# Designing a minibinder for a PTS transporter subunit IIA

The target was the PTS lactose/cellobiose transporter subunit IIA from Lactobacillales.

Target sequence: MEISKEEQMIMQIIMNSANAKGLIYEALNLSKKEDFEGAKMMLEEANDAINDAHTSQTAWLTAEASGESNGISALLVHAQDHLMTTMSEMNMITEMIALREEMSQIKRGVH

Starting minibinder: SLFTILQMVRFLVEDMEAVQANASPDISPEFREALAKLLREAREAEARVERDGSDDPDDQREAMRLQRSAHRLWIRLAGR

Co-folded model of the target and the binder:
């Protein structure tokens, strides 16, 4: 069965969102080990994956607006949920890692 | 921080601008007006976040409202 261009865009949103989630939670795990440089690198990679997911969403929206799409599907709703939750998790985890770094600096900063 | 509410609002503006610029003639005037209104609100929110930074709670609440409103609009677009 052939996958339409619109379905491929939707699948790219899902794939990049899932990749970003994995990197976000790995960044959190690194911060628990006080590897804040590693955590920042993982967050940068997660941000790149979020940008790629958004690019696919914009492309899908453009095709839908022009009348080139096959209509709404459960897959689209699922993809939008993934991207939205990933962006929310990115925001929350980024703040949690910043807090862990500040706490680590306070424990050491009287040097 | 690396991730900001500004990035979220900028994504919303980009998506709304892309839809507005590419809208086919069969898109209803009602949808076009709803999109135009939400885009104006998103641009205003973007400007406020640029001034205030990403930590202002009122700007954060507005960004989340805009995201939910955009999601409903995309569902309407896909279901037309």
């Amino acid at each position: 069965m052939e996958i339409s261009k619109e379905e491929q865009m939707i699948m790219q949103i899902i794939m990049n969102s899932a990749n970003a989630k994995g990197l976000i939670y790995e960044a959190l795990n690194l911060s628990k080990k006080e590897d804040f440089e590693g955590a920042k690198m993982m967050l940068e990679e997660a941000n790149d994956a979020i940008n790629d997911a958004h690019t696919s969403q914009t492309a899908w929206l453009t095709a839908e607006a022009s009348g080139e799409s096959n209509g709404i599907s459960a897959l689209l709703v699922h993809a939008q949920d993934h991207l939205m939750t990933t962006m929310s998790e990115m925001n929350m985890i980024t703040e949690m890692i910043a807090l862990r770094e500040e706490m680590s600096q306070i424990k050491r900063g009287v040097h | 921080s690396l991730f900001t509410i500004l990035q979220m609002v900028r994504f919303l503006v980009e998506d709304m601008e892309a839809v507005q610029a590419n809208a086919s003639p069969d898109i209803s005037p009602e949808f076009r007006e709803a999109l135009a209104k939400l885009l104006r609100e998103a641009r205003e929110a973007e400007a406020r976040v640029e001034r205030d930074g990403s930590d202002d709670p009122d700007d954060q609440r507005e960004a989340m409202r805009l995201q939910r409103s955009a999601h409903r609009l995309w569902i309407r677009l896909a279901g037309r």

All structures and outcomes here were predicted computationally, and none has been tested in the laboratory.

## The binder's loops and first helix

The first variant, Asp55His, changed a binder loop residue that lay near the like-charged Glu95 of the target. Predicted binding was stronger, and the variant became the baseline. His55 formed a hydrogen bond with Glu95, so the swap probably helped by replacing repulsion between two carboxylates with a compatible polar contact.

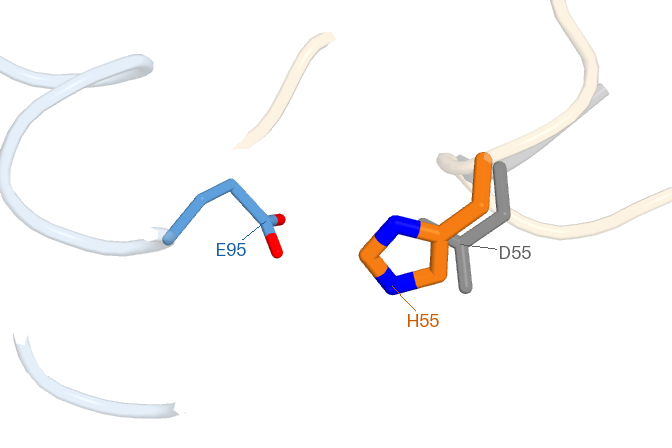
Asp55His beside target Glu95, with the old side chain in gray, the new one in orange and target residues in blue. In every panel, a dashed line is a polar contact in that particular model; the description keeps to bonds found in a majority of the models.

Val19Asp/Ala23Val altered the binder's first helix and the following loop. Val19 had rested against target Leu61 and Ala65, while Ala23 only grazed Ala65. The variant underperformed badly in silico and was dropped. No reliable binding pose emerged. Burying a charge against nonpolar side chains is costly, which makes Asp19 a plausible cause, although the swaps were not tested separately.

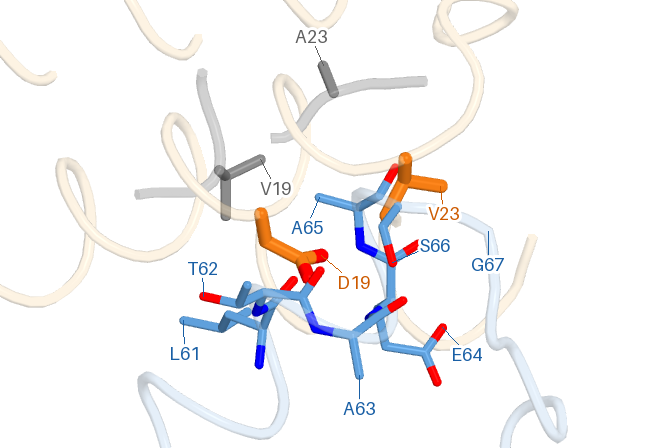
Val19Asp/Ala23Val laid onto the baseline's pose, with target residues Leu61 through Gly67.

Three binder loop positions changed in Leu2Arg/Ser24Gly/Ser54Val. Leu2 had touched target Leu43 and Thr94, Ser24 had hydrogen-bonded to the backbone of Ala65 and touched Ser66, and Ser54 had no lasting partner. The modelled interaction got weaker, so the baseline stood. Gly24 kept the backbone-to-backbone bond, but Arg2 and Val54 made no persistent contact, and neighboring Phe3 left target Ile50, Met87 and Met90. New contacts elsewhere, including a salt bridge from binder Arg80 to target Glu64, apparently could not offset the loss of nonpolar packing at the N-terminus.

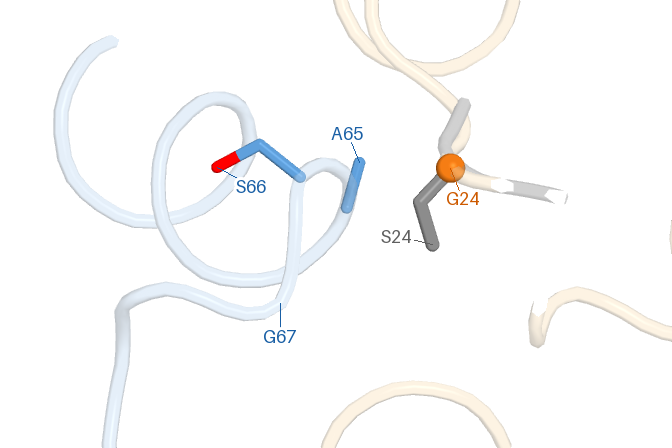
Ser24Gly near target Ala65, Ser66 and Gly67.

Ser54Val/Met64Glu paired one of those loop swaps with another in the binder's third helix. Neither original residue had a regular partner on the target. This variant was superior by the score and became the baseline, keeping His55. Neither new side chain engaged the target in this model. Binder Gln60 gained a hydrogen bond to target Asn91, while His55 lost its bond to Glu95, an exchange that does not clearly explain the gain.

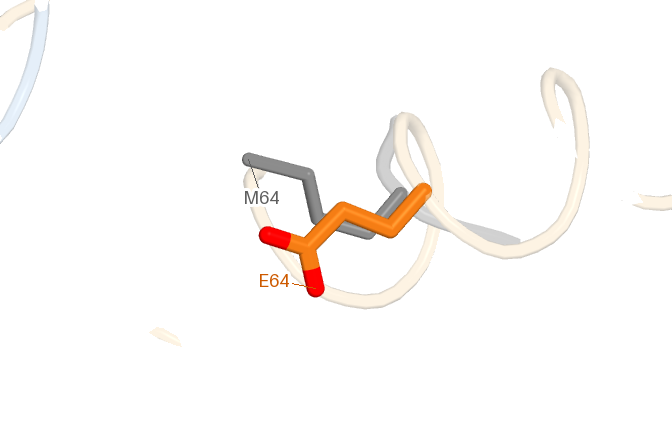
Met64Glu, with no target residue near enough to be drawn.

## The face around target His54 and its borders

In Asp15Asn/Ala23Ile/Arg80Trp, the most connected residue replaced was Asp15 of the first helix, which hydrogen-bonded to target His54, Gln57 and Thr58 and lay against Leu61. Binder Ala23 skimmed target Ala65, and the terminal Arg80 bonded to the backbone of target Glu64 and Ala65. Predicted binding was much weaker, and the swaps were discarded.

The pose shifted. Asn15 kept the other partners but lost His54, as did binder Glu14, and the backbone bond between binder Phe11 and His54 disappeared. Ile23 remained peripheral, and Trp80 moved against target Val77. An amide may suit the histidine less well than a carboxylate, but losing the arginine's bonds could also have mattered.

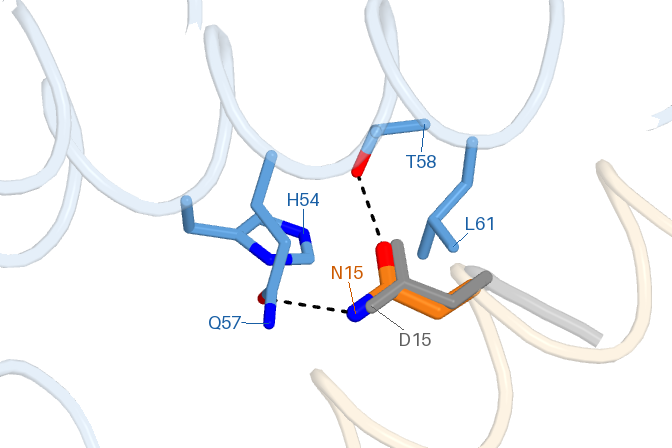
Asp15Asn among target His54, Gln57, Thr58 and Leu61.

Phe3Met/Phe11Leu/Val19Glu replaced three nonpolar binder residues. Phe3 had touched target Asn47, and Val19 had touched Leu61 and Ala65. Between them, Phe11 nestled among target Ile50, Asn51, His54 and Met87, with a backbone hydrogen bond to His54. The combination was predicted to be very harmful and was not kept. The model could not place the binder with confidence. Removing aromatic surface while again putting an acid at position 19 probably weakened several anchors at once.

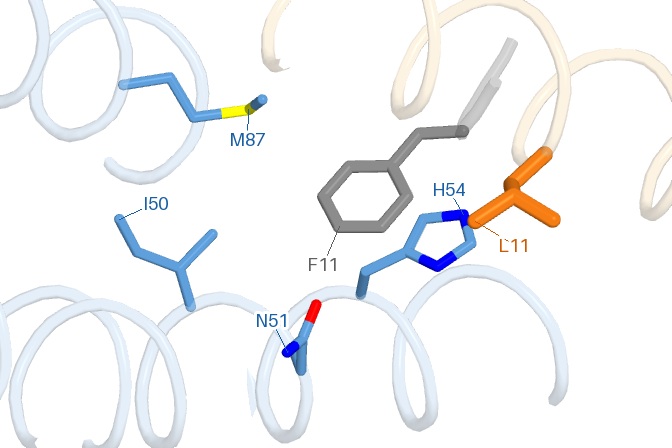
Phe11Leu, with the variant laid onto the baseline's pose beside target Ile50, Asn51, His54 and Met87.

Next came Gln7Leu/Ala23Phe/Gly79Tyr. Gln7, in the binder's first helix, had hydrogen-bonded to target Asn47 and Asn51, whereas Ala23 and Gly79 only brushed target Ala65 and Ile72, respectively. By the score this variant was far inferior, and the baseline remained. It too lacked a dependable pose. Leucine cannot reproduce glutamine's side-chain hydrogen bonds, and the large rings may have crowded the edge of the interface, but their separate effects are unknown.

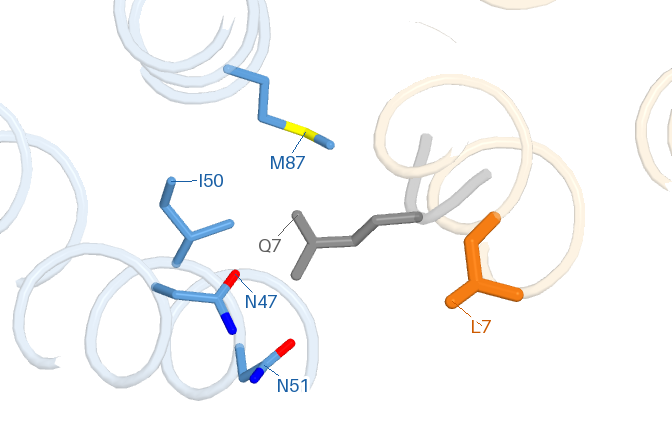
Gln7Leu, with the variant laid onto the baseline's pose near target Asn47, Ile50, Asn51 and Met87.

Asp26Ser changed a binder loop residue that did not consistently reach the target. The swap was predicted to be harmless, leaving the result essentially level, and it was not adopted. Ser26 also stayed clear of the target, suggesting that the charge here mattered little to the interface.

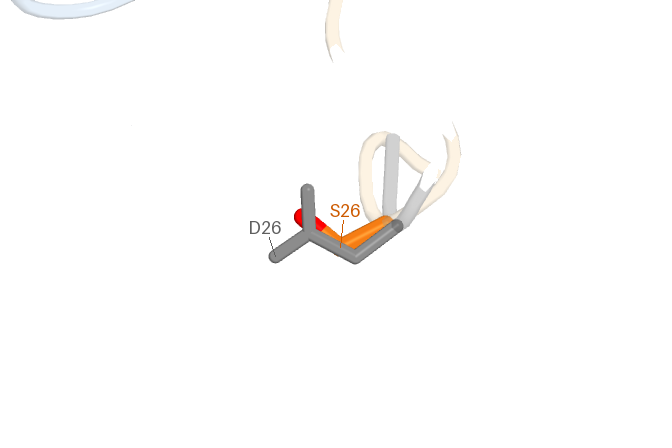
Asp26Ser, with no target residue within drawing range.

Asp15Leu/His71Thr altered polar contacts on two binder helices. Asp15 held its bonds to target His54, Gln57 and Thr58, while His71, in the third helix, bonded to target Gln80 and leaned on Met84. The modelled interaction became far weaker, and the variant was set aside.

Leu15 occupied the same site without the hydrogen bonds, and the shorter Thr71 scarcely reached Gln80. Binder Glu14 traded its packing against His54 for a hydrogen bond, but the Gln7 bond to target Asn51 and the Phe11 backbone bond to His54 were lost. The likely lesson is that filling a polar site does not replace satisfying its donors and acceptors, although either swap could have dominated.

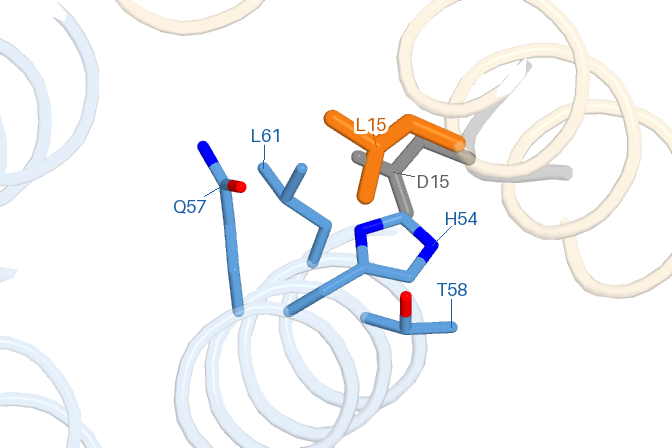
Asp15Leu against target His54, Gln57, Thr58 and Leu61.

Gln7His/Phe11Leu/Val19Ile made milder changes along the first helix. These binder positions had engaged, in order, the target's Asn47 and Asn51, the pocket around His54, and Leu61 and Ala65. The variant underperformed in silico and was not retained. Ile19 preserved valine's contacts, but His7 bonded only to Asn51, and Leu11 kept His54 while losing Ile50, Asn51 and Met87. Leucine was probably too small to span the pocket. Since a pose survived here, Phe11Leu alone seems insufficient to explain the earlier loss of one.

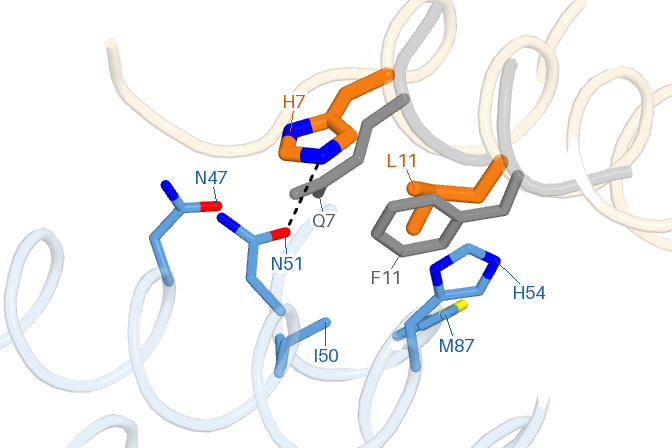
Gln7His and Phe11Leu with target Asn47, Ile50, Asn51, His54 and Met87.

## The third helix and the periphery

Gln67Pro replaced a residue in the binder's third helix that lay against target Met84. Predicted binding was weaker, so Gln67 stayed. Pro67 made only glancing contact with Met84, and binder Gln60 lost its bond to target Asn91, though new contacts appeared elsewhere, including one between binder His71 and target Val77. Proline is short and lacks a backbone NH, so it may have both reduced packing and strained the helix.

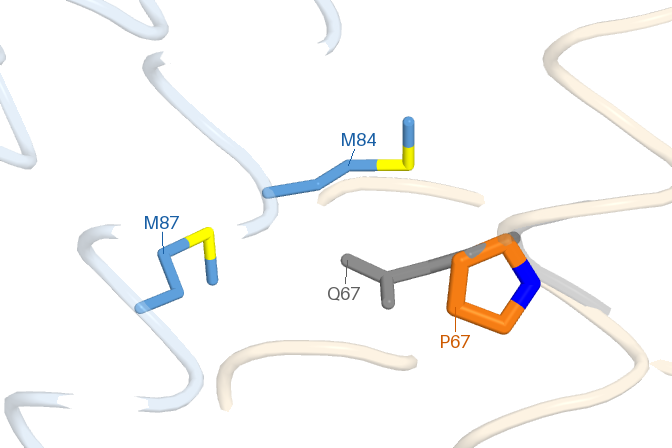
Gln67Pro near target Met84 and Met87.

Ser24Gly/Glu41Gln/Ala47Val combined a loop swap with two in the binder's second helix. Ser24 had a backbone bond to target Ala65 and touched Ser66, while Glu41 and Ala47 lay away from the interface. This variant outperformed the baseline in silico and replaced it, adding all three swaps to His55, Val54 and Glu64.

Gly24 retained the Ala65 bond, which needs no side chain, and Gln41 and Val47 remained out of contact. Elsewhere, binder His55, Gln60 and Ile75 settled against target Glu95, Asn91 and Leu76, respectively, while Arg80 lost its bond to Ala65. A subtle adjustment of the fold may have improved the fit, but no single swap can be credited.

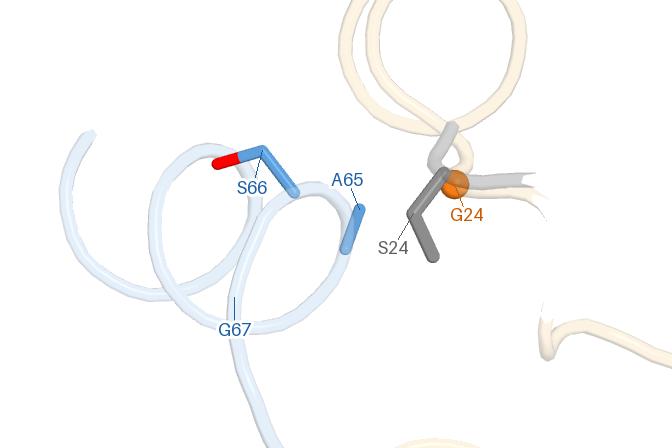
Ser24Gly alongside target Ala65, Ser66 and Gly67.

Leu2Arg/Gln67Leu changed the binder residues touching target Leu43 and Met84, respectively. The modelled interaction got weaker, and neither swap was kept. The new contacts looked attractive: Arg2 touched target Thr94 and formed a salt bridge with Glu95, while Leu67 reached both Met84 and Met87. However, position 2 left Leu43, binder His71 lost its bond to target Gln80, and binder Ile75 parted from Leu76. Those losses may have outweighed the gains.

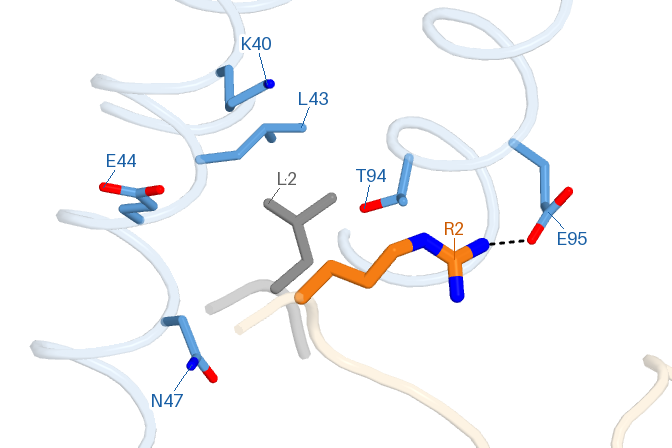
Leu2Arg with target Lys40, Leu43, Glu44, Asn47, Thr94 and Glu95.

Gln67Ile then changed the binder's partner for target Met84 on its own. The swap was predicted to be strongly harmful and was rejected. Ile67 made no lasting contact, and the third helix again lost its bond to target Gln80 and its contact with Leu76. Like proline and leucine, isoleucine lacks glutamine's long, polar-tipped shape, which may help seat this helix. Its branching close to the backbone could have been a further handicap.

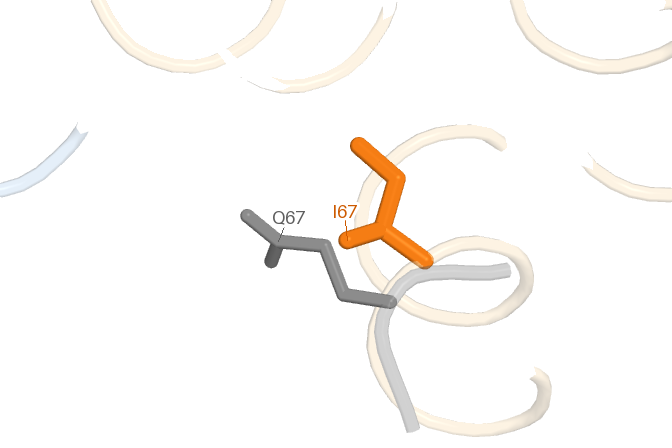
Gln67Ile, with the baseline binder laid onto the new pose and no target residue close enough to show.

Arg32Lys conserved the charge of a second-helix binder residue with no regular target contact. The variant was inferior by the score, and Arg32 was retained. Lys32 was equally detached, and the only contact lost was the distant one between binder Ile75 and target Leu76. The contacts offer no direct explanation.

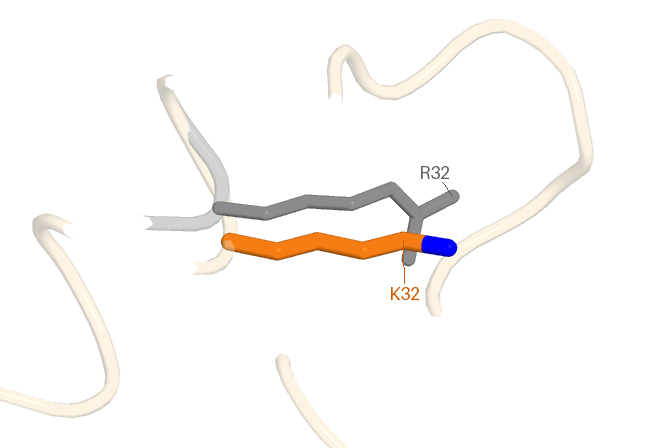
Arg32Lys, with no target residue nearby to draw.

## The ends of the binder

Gly79Leu added a side chain at the end of the third helix, where glycine had lightly touched target Ser69 and Ile72. Predicted binding was weaker, leaving the baseline in place. Leu79 found no stable partner. Binder Ala78 and Arg80 lost backbone-mediated bonds to target Ser69 and Gly67, and the Ile75 contact with Leu76 disappeared. Glycine's small size and flexibility may let the terminus follow this target loop, a reading also compatible with the variant containing Tyr79.

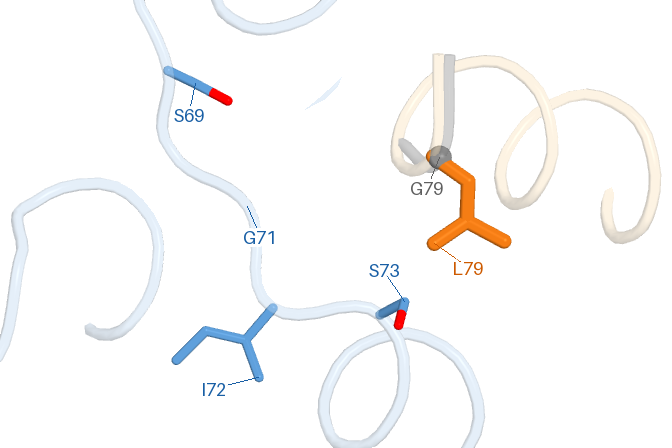
Gly79Leu by target Ser69, Gly71, Ile72 and Ser73.

Leu2Arg was also tested alone, removing the binder leucine that rested on target Leu43. It underperformed in silico and was not carried forward. Arg2 held no persistent contact, and at the other end of the binder Ile75 lost target Leu76, while Arg80 lost Gly67 and Ser69. Every variant containing Arg2 gave up Leu43 and fared worse, suggesting that this nonpolar contact was worth more than an occasional salt bridge.

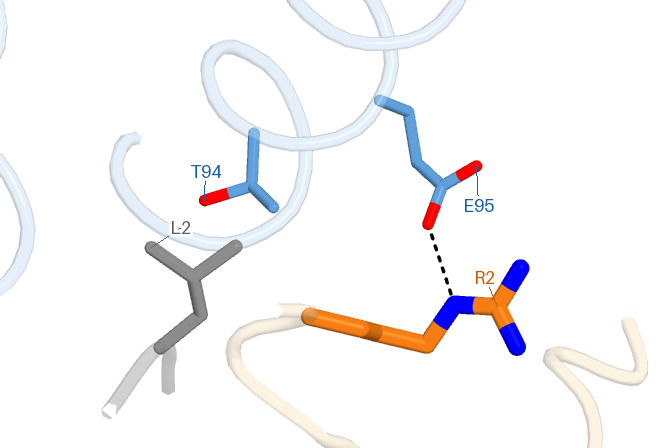
Leu2Arg near target Thr94 and Glu95, with the baseline binder laid onto the new pose.

## What the predictions favor

The best design overall carried Ser24Gly/Glu41Gln/Ala47Val/Ser54Val/Asp55His/Met64Glu. Its predicted binding was much stronger than that of the starting design, and its interface was modelled with confidence. In that model, binder Glu64 also hydrogen-bonded to target Ser88.

Final sequence: SLFTILQMVRFLVEDMEAVQANAGPDISPEFREALAKLLRQAREAEVRVERDGVHDPDDQREAERLQRSAHRLWIRLAGR

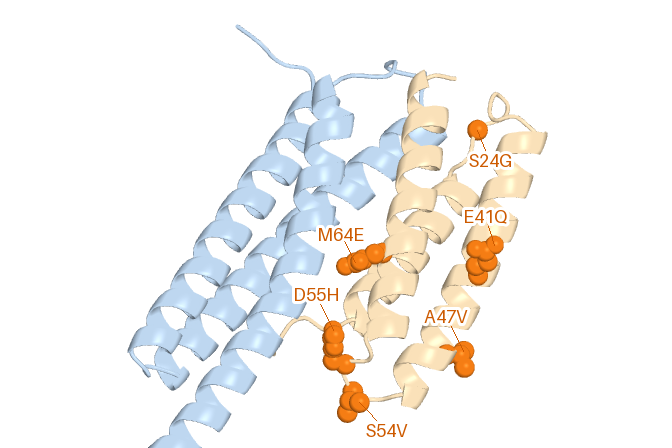
The final complex, with the target in pale blue, the binder in pale orange and side chains that differ from the start as orange spheres.

Along the binder's N-terminus and first helix, the predictions favor nonpolar anchors interspersed with polar partners. Leu2 covers target Leu43, the rings of Phe3 and Phe11 cover the surface around Ile50 and Met87, and position 19 suits a nonpolar side chain against Leu61. Gln7 pairs with target Asn47 and Asn51, and Asp15 with His54, Gln57 and Thr58. Most of these preferences are inferred from combined swaps.

On the third helix, the models favor Gln67 against target Met84 and His71 bonded to Gln80, with Trp74 and Leu77, which were never varied, providing further packing. Gly79 and Arg80 suit the target loop around Gly67 and Ser69. Near target Glu95, histidine at binder position 55 is preferred to a repelling aspartate.

The predictions argue against acids at binder position 19, arginine at 2, proline or branched nonpolar residues at 67, and bulk at 79. Enlarging Ala23 was never tested alone but appeared only in strongly disfavored variants. Overall, they favor preserving the central packing and hydrogen bonds while adjusting the periphery.